Minibinder recognition of a DUF3168 domain-containing protein

The target is a DUF3168 domain-containing protein from Alphaproteobacteria.

Target sequence: MSAGWELQKAVYDALSVPGVLAAPVYDDVPQGAAMPYVAIGDSTIALAGSKTDDGEDHSLTLHVWSQYAGRRETKELLGQIKAALHGRPLVLSGHALVRLRFDFASDFADVDEQTRHGVIRFAALTNPD

Starting minibinder sequence: GIDDVTTPEEFARLAERVYRALMAAFSPAVRRRLGKRARRAFRRMAEQLLGELGPRAGAHQLVEVSYQQARRYAPVSRREFLELVAQ

All structures and effects described here are predictions from computation, and none has been checked by experiment.

1. As for the paired replacements glutamine 68 to arginine and glutamine 69 to glutamate, the binder is predicted to bind far worse than the starting design, which remains the reference. In the binder's fourth helix, Gln68 rests against the target's His63, while Gln69 touches the target's Trp65 and Asp110 and hydrogen-bonds to its His117. The variant yields no reliable bound arrangement. A negative charge beside Asp110 may be unfavorable, but the two replacements cannot be judged separately.

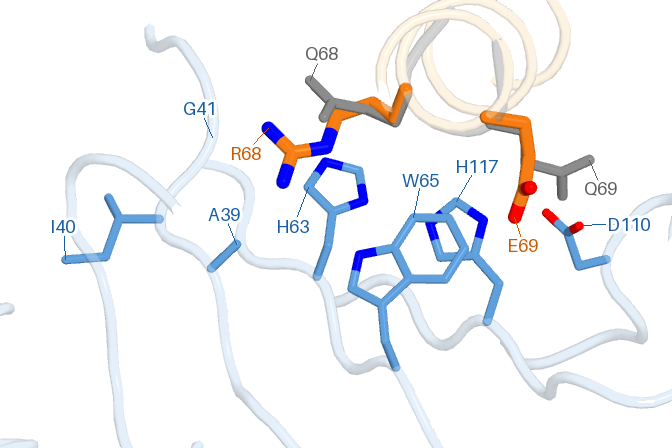
Binder glutamine 68 to arginine and glutamine 69 to glutamate, overlaid on the earlier design's pose near the target's His63, Trp65, Asp110 and His117, with old side chains gray, new ones orange and target residues blue. Dashes in these pictures mark polar contacts in a single prediction; the description keeps to bonds found in a majority of the models.

2. With glutamine 68 to tryptophan in place, the target is predicted to be engaged better than by the reference. Where the glutamine reaches only the target's His63, the tryptophan also lies over its Ala39 and Gly41 and adds a hydrogen bond to His63. These small target residues probably leave room on the strand surface for a broad, flat ring. This variant becomes the reference.

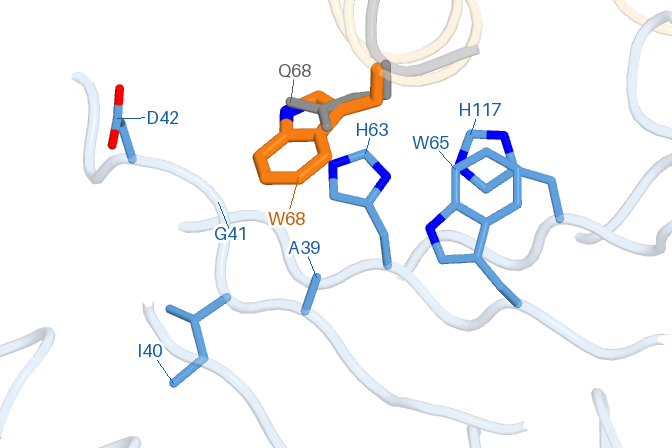
Binder glutamine 68 to tryptophan, with the target's Ala39, Gly41 and His63.

3. Note that arginine 37 to leucine weakens predicted affinity for the target. Both side chains, in the binder's third helix, touch the target's Glu113, so the contacts alone do not explain the loss. Glu113 shares a loop with Asp110 and Asp112, and a positive charge may help near this acidic stretch even without a salt bridge. Arg37 stays.

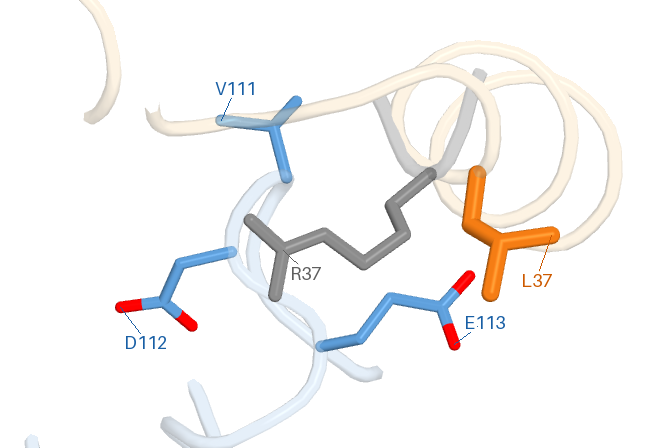
Binder arginine 37 to leucine, with the target's Val111, Asp112 and Glu113.

4. As for valine 65 to methionine, modelled binding ends up far worse. Either side chain, in the binder's fourth helix, meets the target's Phe108, His117 and Val119. The neighbors change, however: the binder's Gln69 gains a hydrogen bond to the target's Asp110 but stops lying against its Trp65 and His117. The longer side chain may crowd a site that valine already fills. Val65 is retained.

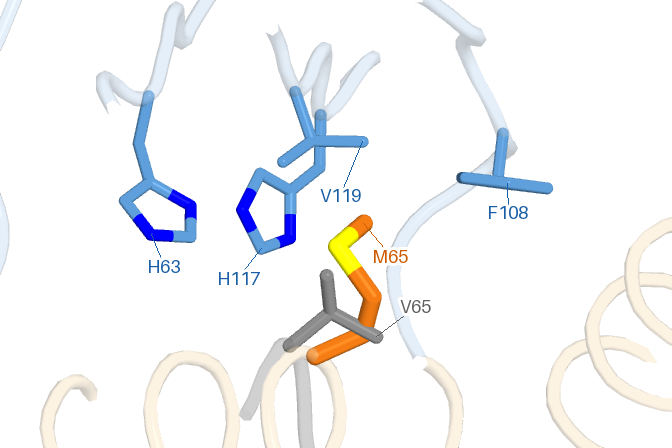
Binder valine 65 to methionine, with the target's Phe108, His117 and Val119.

5. With leucine 53 to glutamine in place, the target is expected to be engaged less well than by the reference. Leu53, in the binder's third helix, leans on the target's Phe104. Glutamine keeps that contact and adds a hydrogen bond to the target's Arg121, while the binder's Trp68 loses its hydrogen bond to the target's His63. The new bond apparently does not repay the cost of setting a polar amide against an aromatic ring, and the leucine stays.

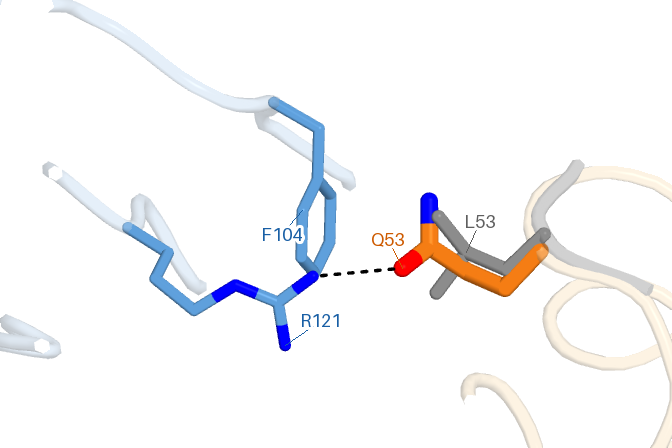
Binder leucine 53 to glutamine, with the target's Phe104 and Arg121.

6. Note that tyrosine 73 to alanine greatly weakens predicted affinity. From the binder's fourth helix, Tyr73 hydrogen-bonds to the target's Asp110 and Asp112 and touches Val111 between them. Alanine makes no lasting contact, and other links fall away too, including the salt bridge from the binder's Arg40 to the target's Glu113. The acidic loop seems to need a long side chain that donates hydrogen bonds here. The reference is unchanged.

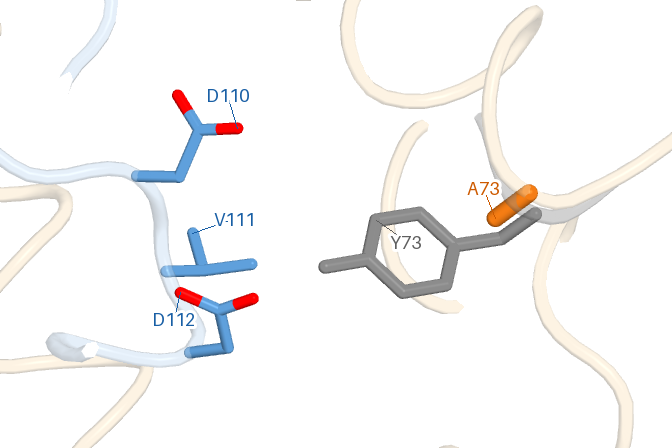
Binder tyrosine 73 to alanine, with the target's Asp110, Val111 and Asp112.

7. As for valine 65 to isoleucine, the binder is computed to bind worse. Isoleucine still meets the target's Phe108 and Val119 but no longer its His117. The binder's Trp68 and Gln69 also lose touch with the target's Ala39 and Trp65, respectively. Taken with the methionine variant, this suggests a snug site where even one added carbon disturbs the surrounding fit. Valine is again kept.

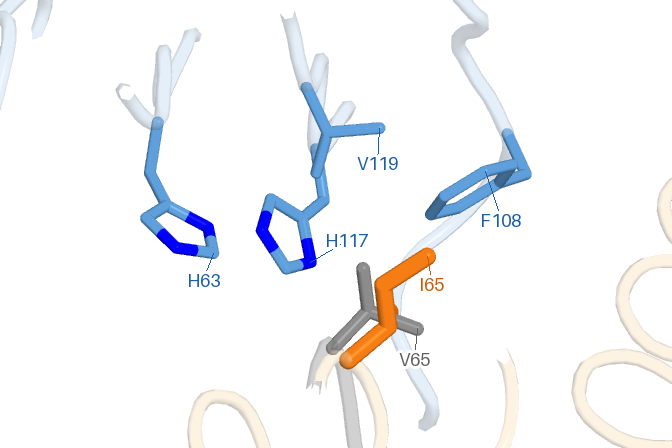
Binder valine 65 to isoleucine, with the target's Phe108, His117 and Val119.

8. With arginine 72 to methionine in place, predicted engagement of the target is worse than for the reference. Arg72, in the binder's fourth helix, lies along the target's Trp65 and Thr115 and forms salt bridges with its Asp110 and Asp112. Methionine preserves the Trp65 contact and reaches the target's Met35, but cannot pair with the aspartates. Nonpolar contact appears to be an incomplete substitute for the charge, and the arginine stays.

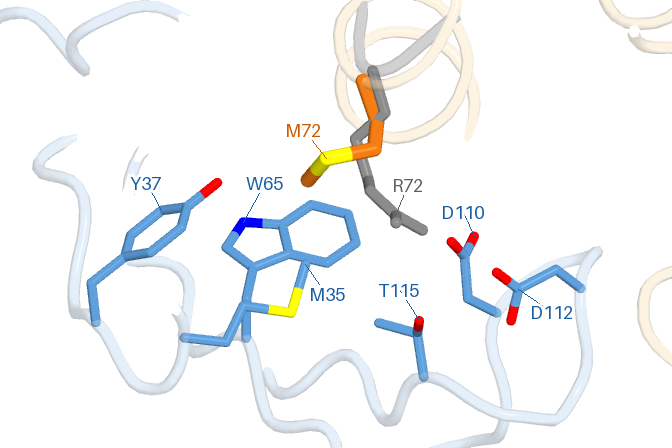
Binder arginine 72 to methionine, with the target's Met35, Trp65, Asp110 and Asp112.

9. Note that tryptophan 68 to serine sharply lowers expected affinity. Serine still touches and hydrogen-bonds to the target's His63, but leaves its Ala39 and Gly41 uncovered. Since the hydrogen bond survives, the value of tryptophan probably lies mainly in the surface its ring buries. Trp68 remains in the reference.

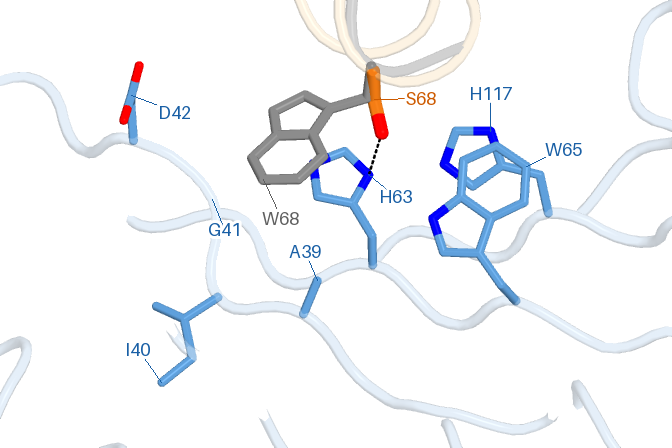
Binder tryptophan 68 to serine, with the target's Ala39, Gly41 and His63.

10. As for glutamate 52 to arginine together with arginine 72 to glutamine, predicted binding ends up far worse. In the binder's third helix, position 52 trades a hydrogen bond to the target's Ser106 for one to the backbone of its Ala105. The binder's Gln72 stays against the target's Trp65 and hydrogen-bonds to its Tyr37, but the salt bridges to Asp110 and Asp112 are gone. This variant alone cannot apportion the loss, and neither replacement is kept.

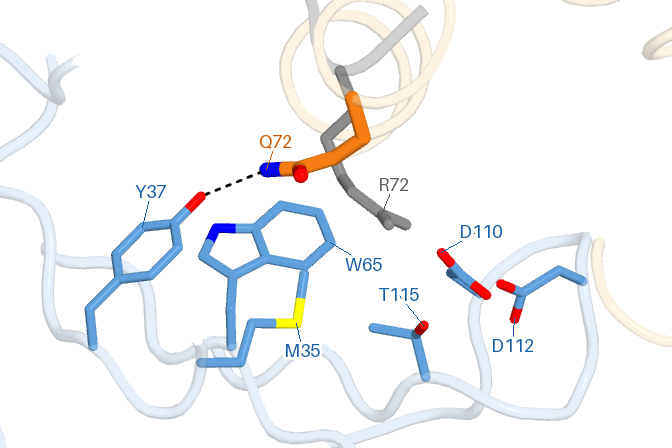
Binder arginine 72 to glutamine, with the target's Tyr37, Trp65, Asp110 and Asp112.

11. With only arginine 72 to glutamine in place, the target is predicted to be engaged far worse than by the reference. Glutamine again touches the target's Trp65 and bonds to its Tyr37 while giving up the aspartates. This replacement is thus enough for a large loss, leaving the effect of arginine at binder position 52 unresolved. Glutamine may lack both the charge of arginine and the nonpolar character that partly compensates in methionine. Arg72 is retained.

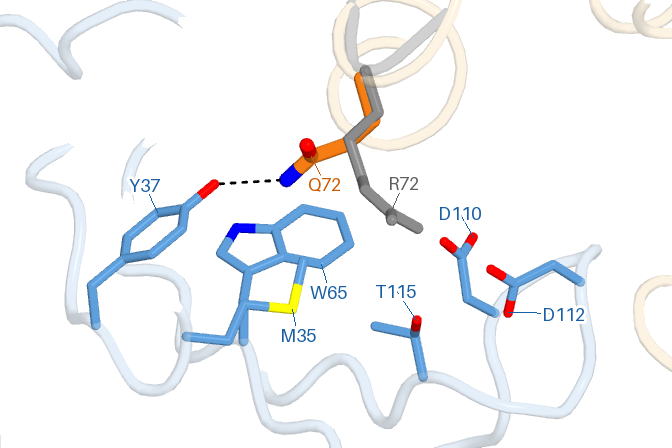
Binder arginine 72 to glutamine as a single replacement, with the target's Tyr37, Trp65, Asp110 and Asp112.

12. Note that glutamine 69 to leucine greatly reduces computed affinity. The binder's Gln69 sits among the target's Trp65, Asp110 and His117 and hydrogen-bonds to the histidine. Leucine instead touches only the target's Val111, and the binder's Arg72 no longer lies as closely against Asp110. A neutral amide seems better suited to this partly polar site than a branched hydrocarbon. The glutamine stays.

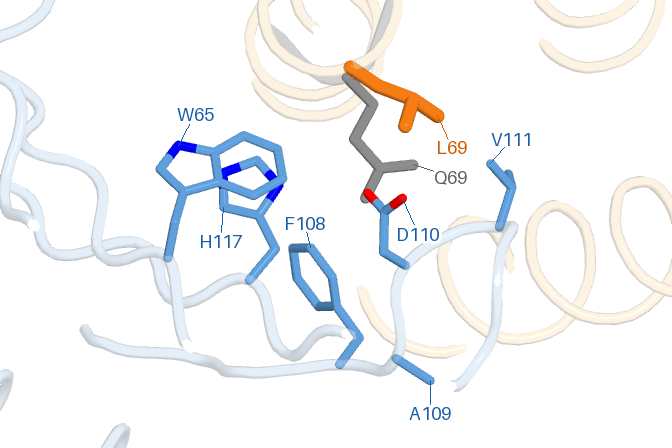
Binder glutamine 69 to leucine, with the target's Trp65, Asp110, Val111 and His117.

13. As for alanine 41 to isoleucine combined with arginine 72 to serine, the binder is predicted to bind far worse. In the binder's third helix, Ala41 touches the target's Val111, and isoleucine extends this to Ala109 and Glu113. The binder's Ser72 only grazes the target's Trp65 and forms no salt bridges, and its Gln69 loses hold of the target's His117. The other variants at position 72 make serine a likely cause, although the isoleucine is not tested alone. Neither is carried forward.

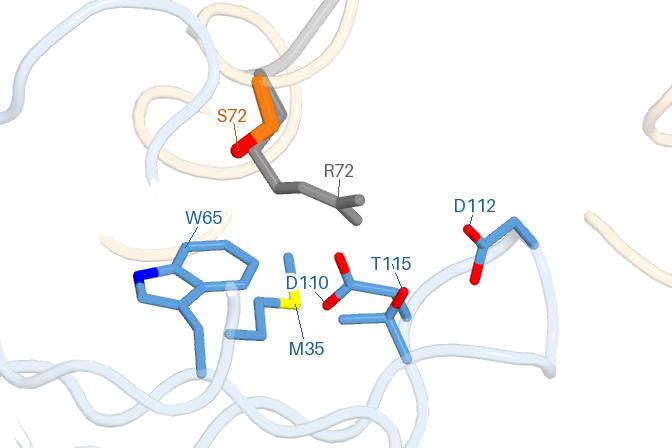
Binder arginine 72 to serine, with the target's Trp65, Asp110, Asp112 and Thr115.

14. With arginine 40 to serine and glutamine 61 to asparagine in place, modelled engagement of the target is worse. Serine forfeits the salt bridge from the binder's third helix to the target's Glu113, although the binder's Arg44 takes up that pairing. In the fourth helix, asparagine, like glutamine, touches the target's Phe104 and hydrogen-bonds to its Arg121. With the contacts so nearly preserved, the loss has no clear explanation and cannot be assigned to either replacement. The reference stands.

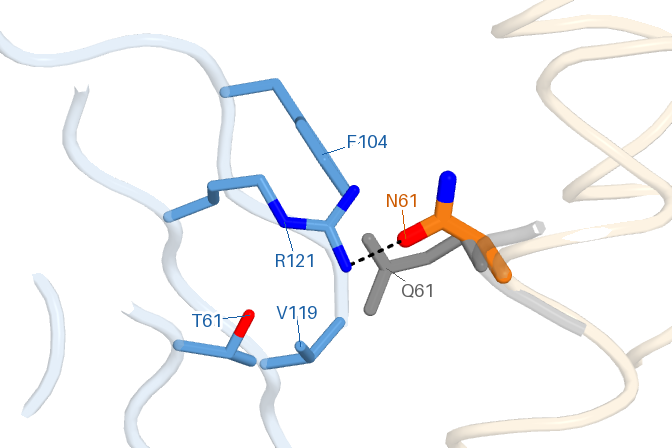
Binder glutamine 61 to asparagine, with the target's Phe104 and Arg121.

15. Note that tyrosine 73 to arginine improves predicted affinity. The tyrosine's hydrogen bonds to the target's Asp110 and Asp112 become salt bridges, at the price of its contact with Val111. The binder's Arg37 also gains a salt bridge to the target's Glu113, while its Arg72 lies less closely against Asp110. Unlike alanine, arginine keeps the reach and hydrogen-bond donation of tyrosine, and its charge probably complements the acidic loop. This variant, carrying Trp68 and Arg73, becomes the reference.

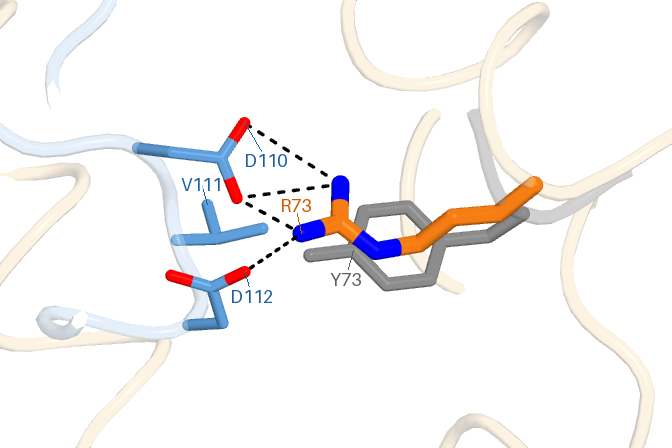
Binder tyrosine 73 to arginine, with the target's Asp110, Val111 and Asp112.

16. As for alanine 57 to aspartate with glutamine 61 to methionine, the binder is predicted to bind better. Both positions lie in its fourth helix. Ala57 has no persistent contact, whereas aspartate forms a salt bridge with the target's Arg121. Methionine gives up the glutamine's hydrogen bond to Arg121 but lies against that residue, Phe104 and Val119 of the target. The binder's Glu64 also gains a hydrogen bond to the target's Thr61. The pair may divide the work, one matching the charge and the other covering nonpolar surface, but neither can be credited alone. Both are carried forward.

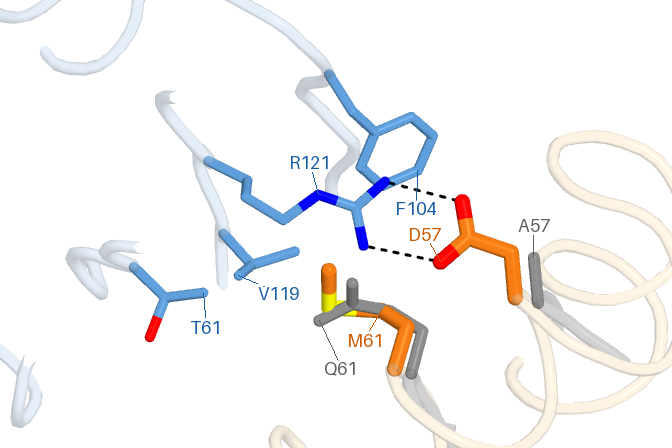
Binder alanine 57 to aspartate and glutamine 61 to methionine, with the target's Thr61, Phe104, Val119 and Arg121.

This last variant is the best design overall. It differs from the start by Asp57, Met61, Trp68 and Arg73, all in the binder's fourth helix, and is predicted to bind far better, with a confidently modelled interface.

Final minibinder sequence: GIDDVTTPEEFARLAERVYRALMAAFSPAVRRRLGKRARRAFRRMAEQLLGELGPRDGAHMLVEVSYWQARRRAPVSRREFLELVAQ

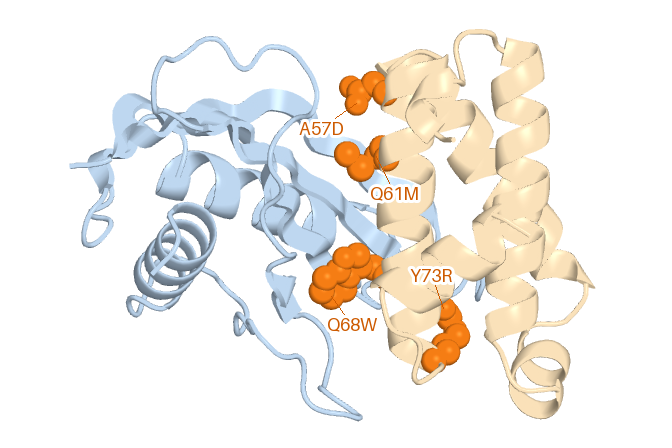
The whole final complex, with the target pale blue, the binder pale orange and the side chains that differ from the start shown as orange spheres.

The predictions favor a binder that covers the target's strands with well-fitted nonpolar side chains and meets its acidic loop with positive charge. On the strands, they favor a broad ring at binder position 68 over the target's Ala39, Gly41 and His63, a compact valine at 65 against its Phe108, His117 and Val119, and leucine at 53 against its Phe104. Aspartate at 57 and methionine at 61 are favored as a pair around the target's Arg121. At the loop, the predictions favor arginine at binder positions 72 and 73 for the target's Asp110 and Asp112, and at 37 near its Glu113, with a neutral glutamine at 69 bonded to its His117. They disfavor enlarging binder position 65, shrinking 68 or 73, removing the charge at 37 or 72, and placing glutamine at 53 or leucine at 69.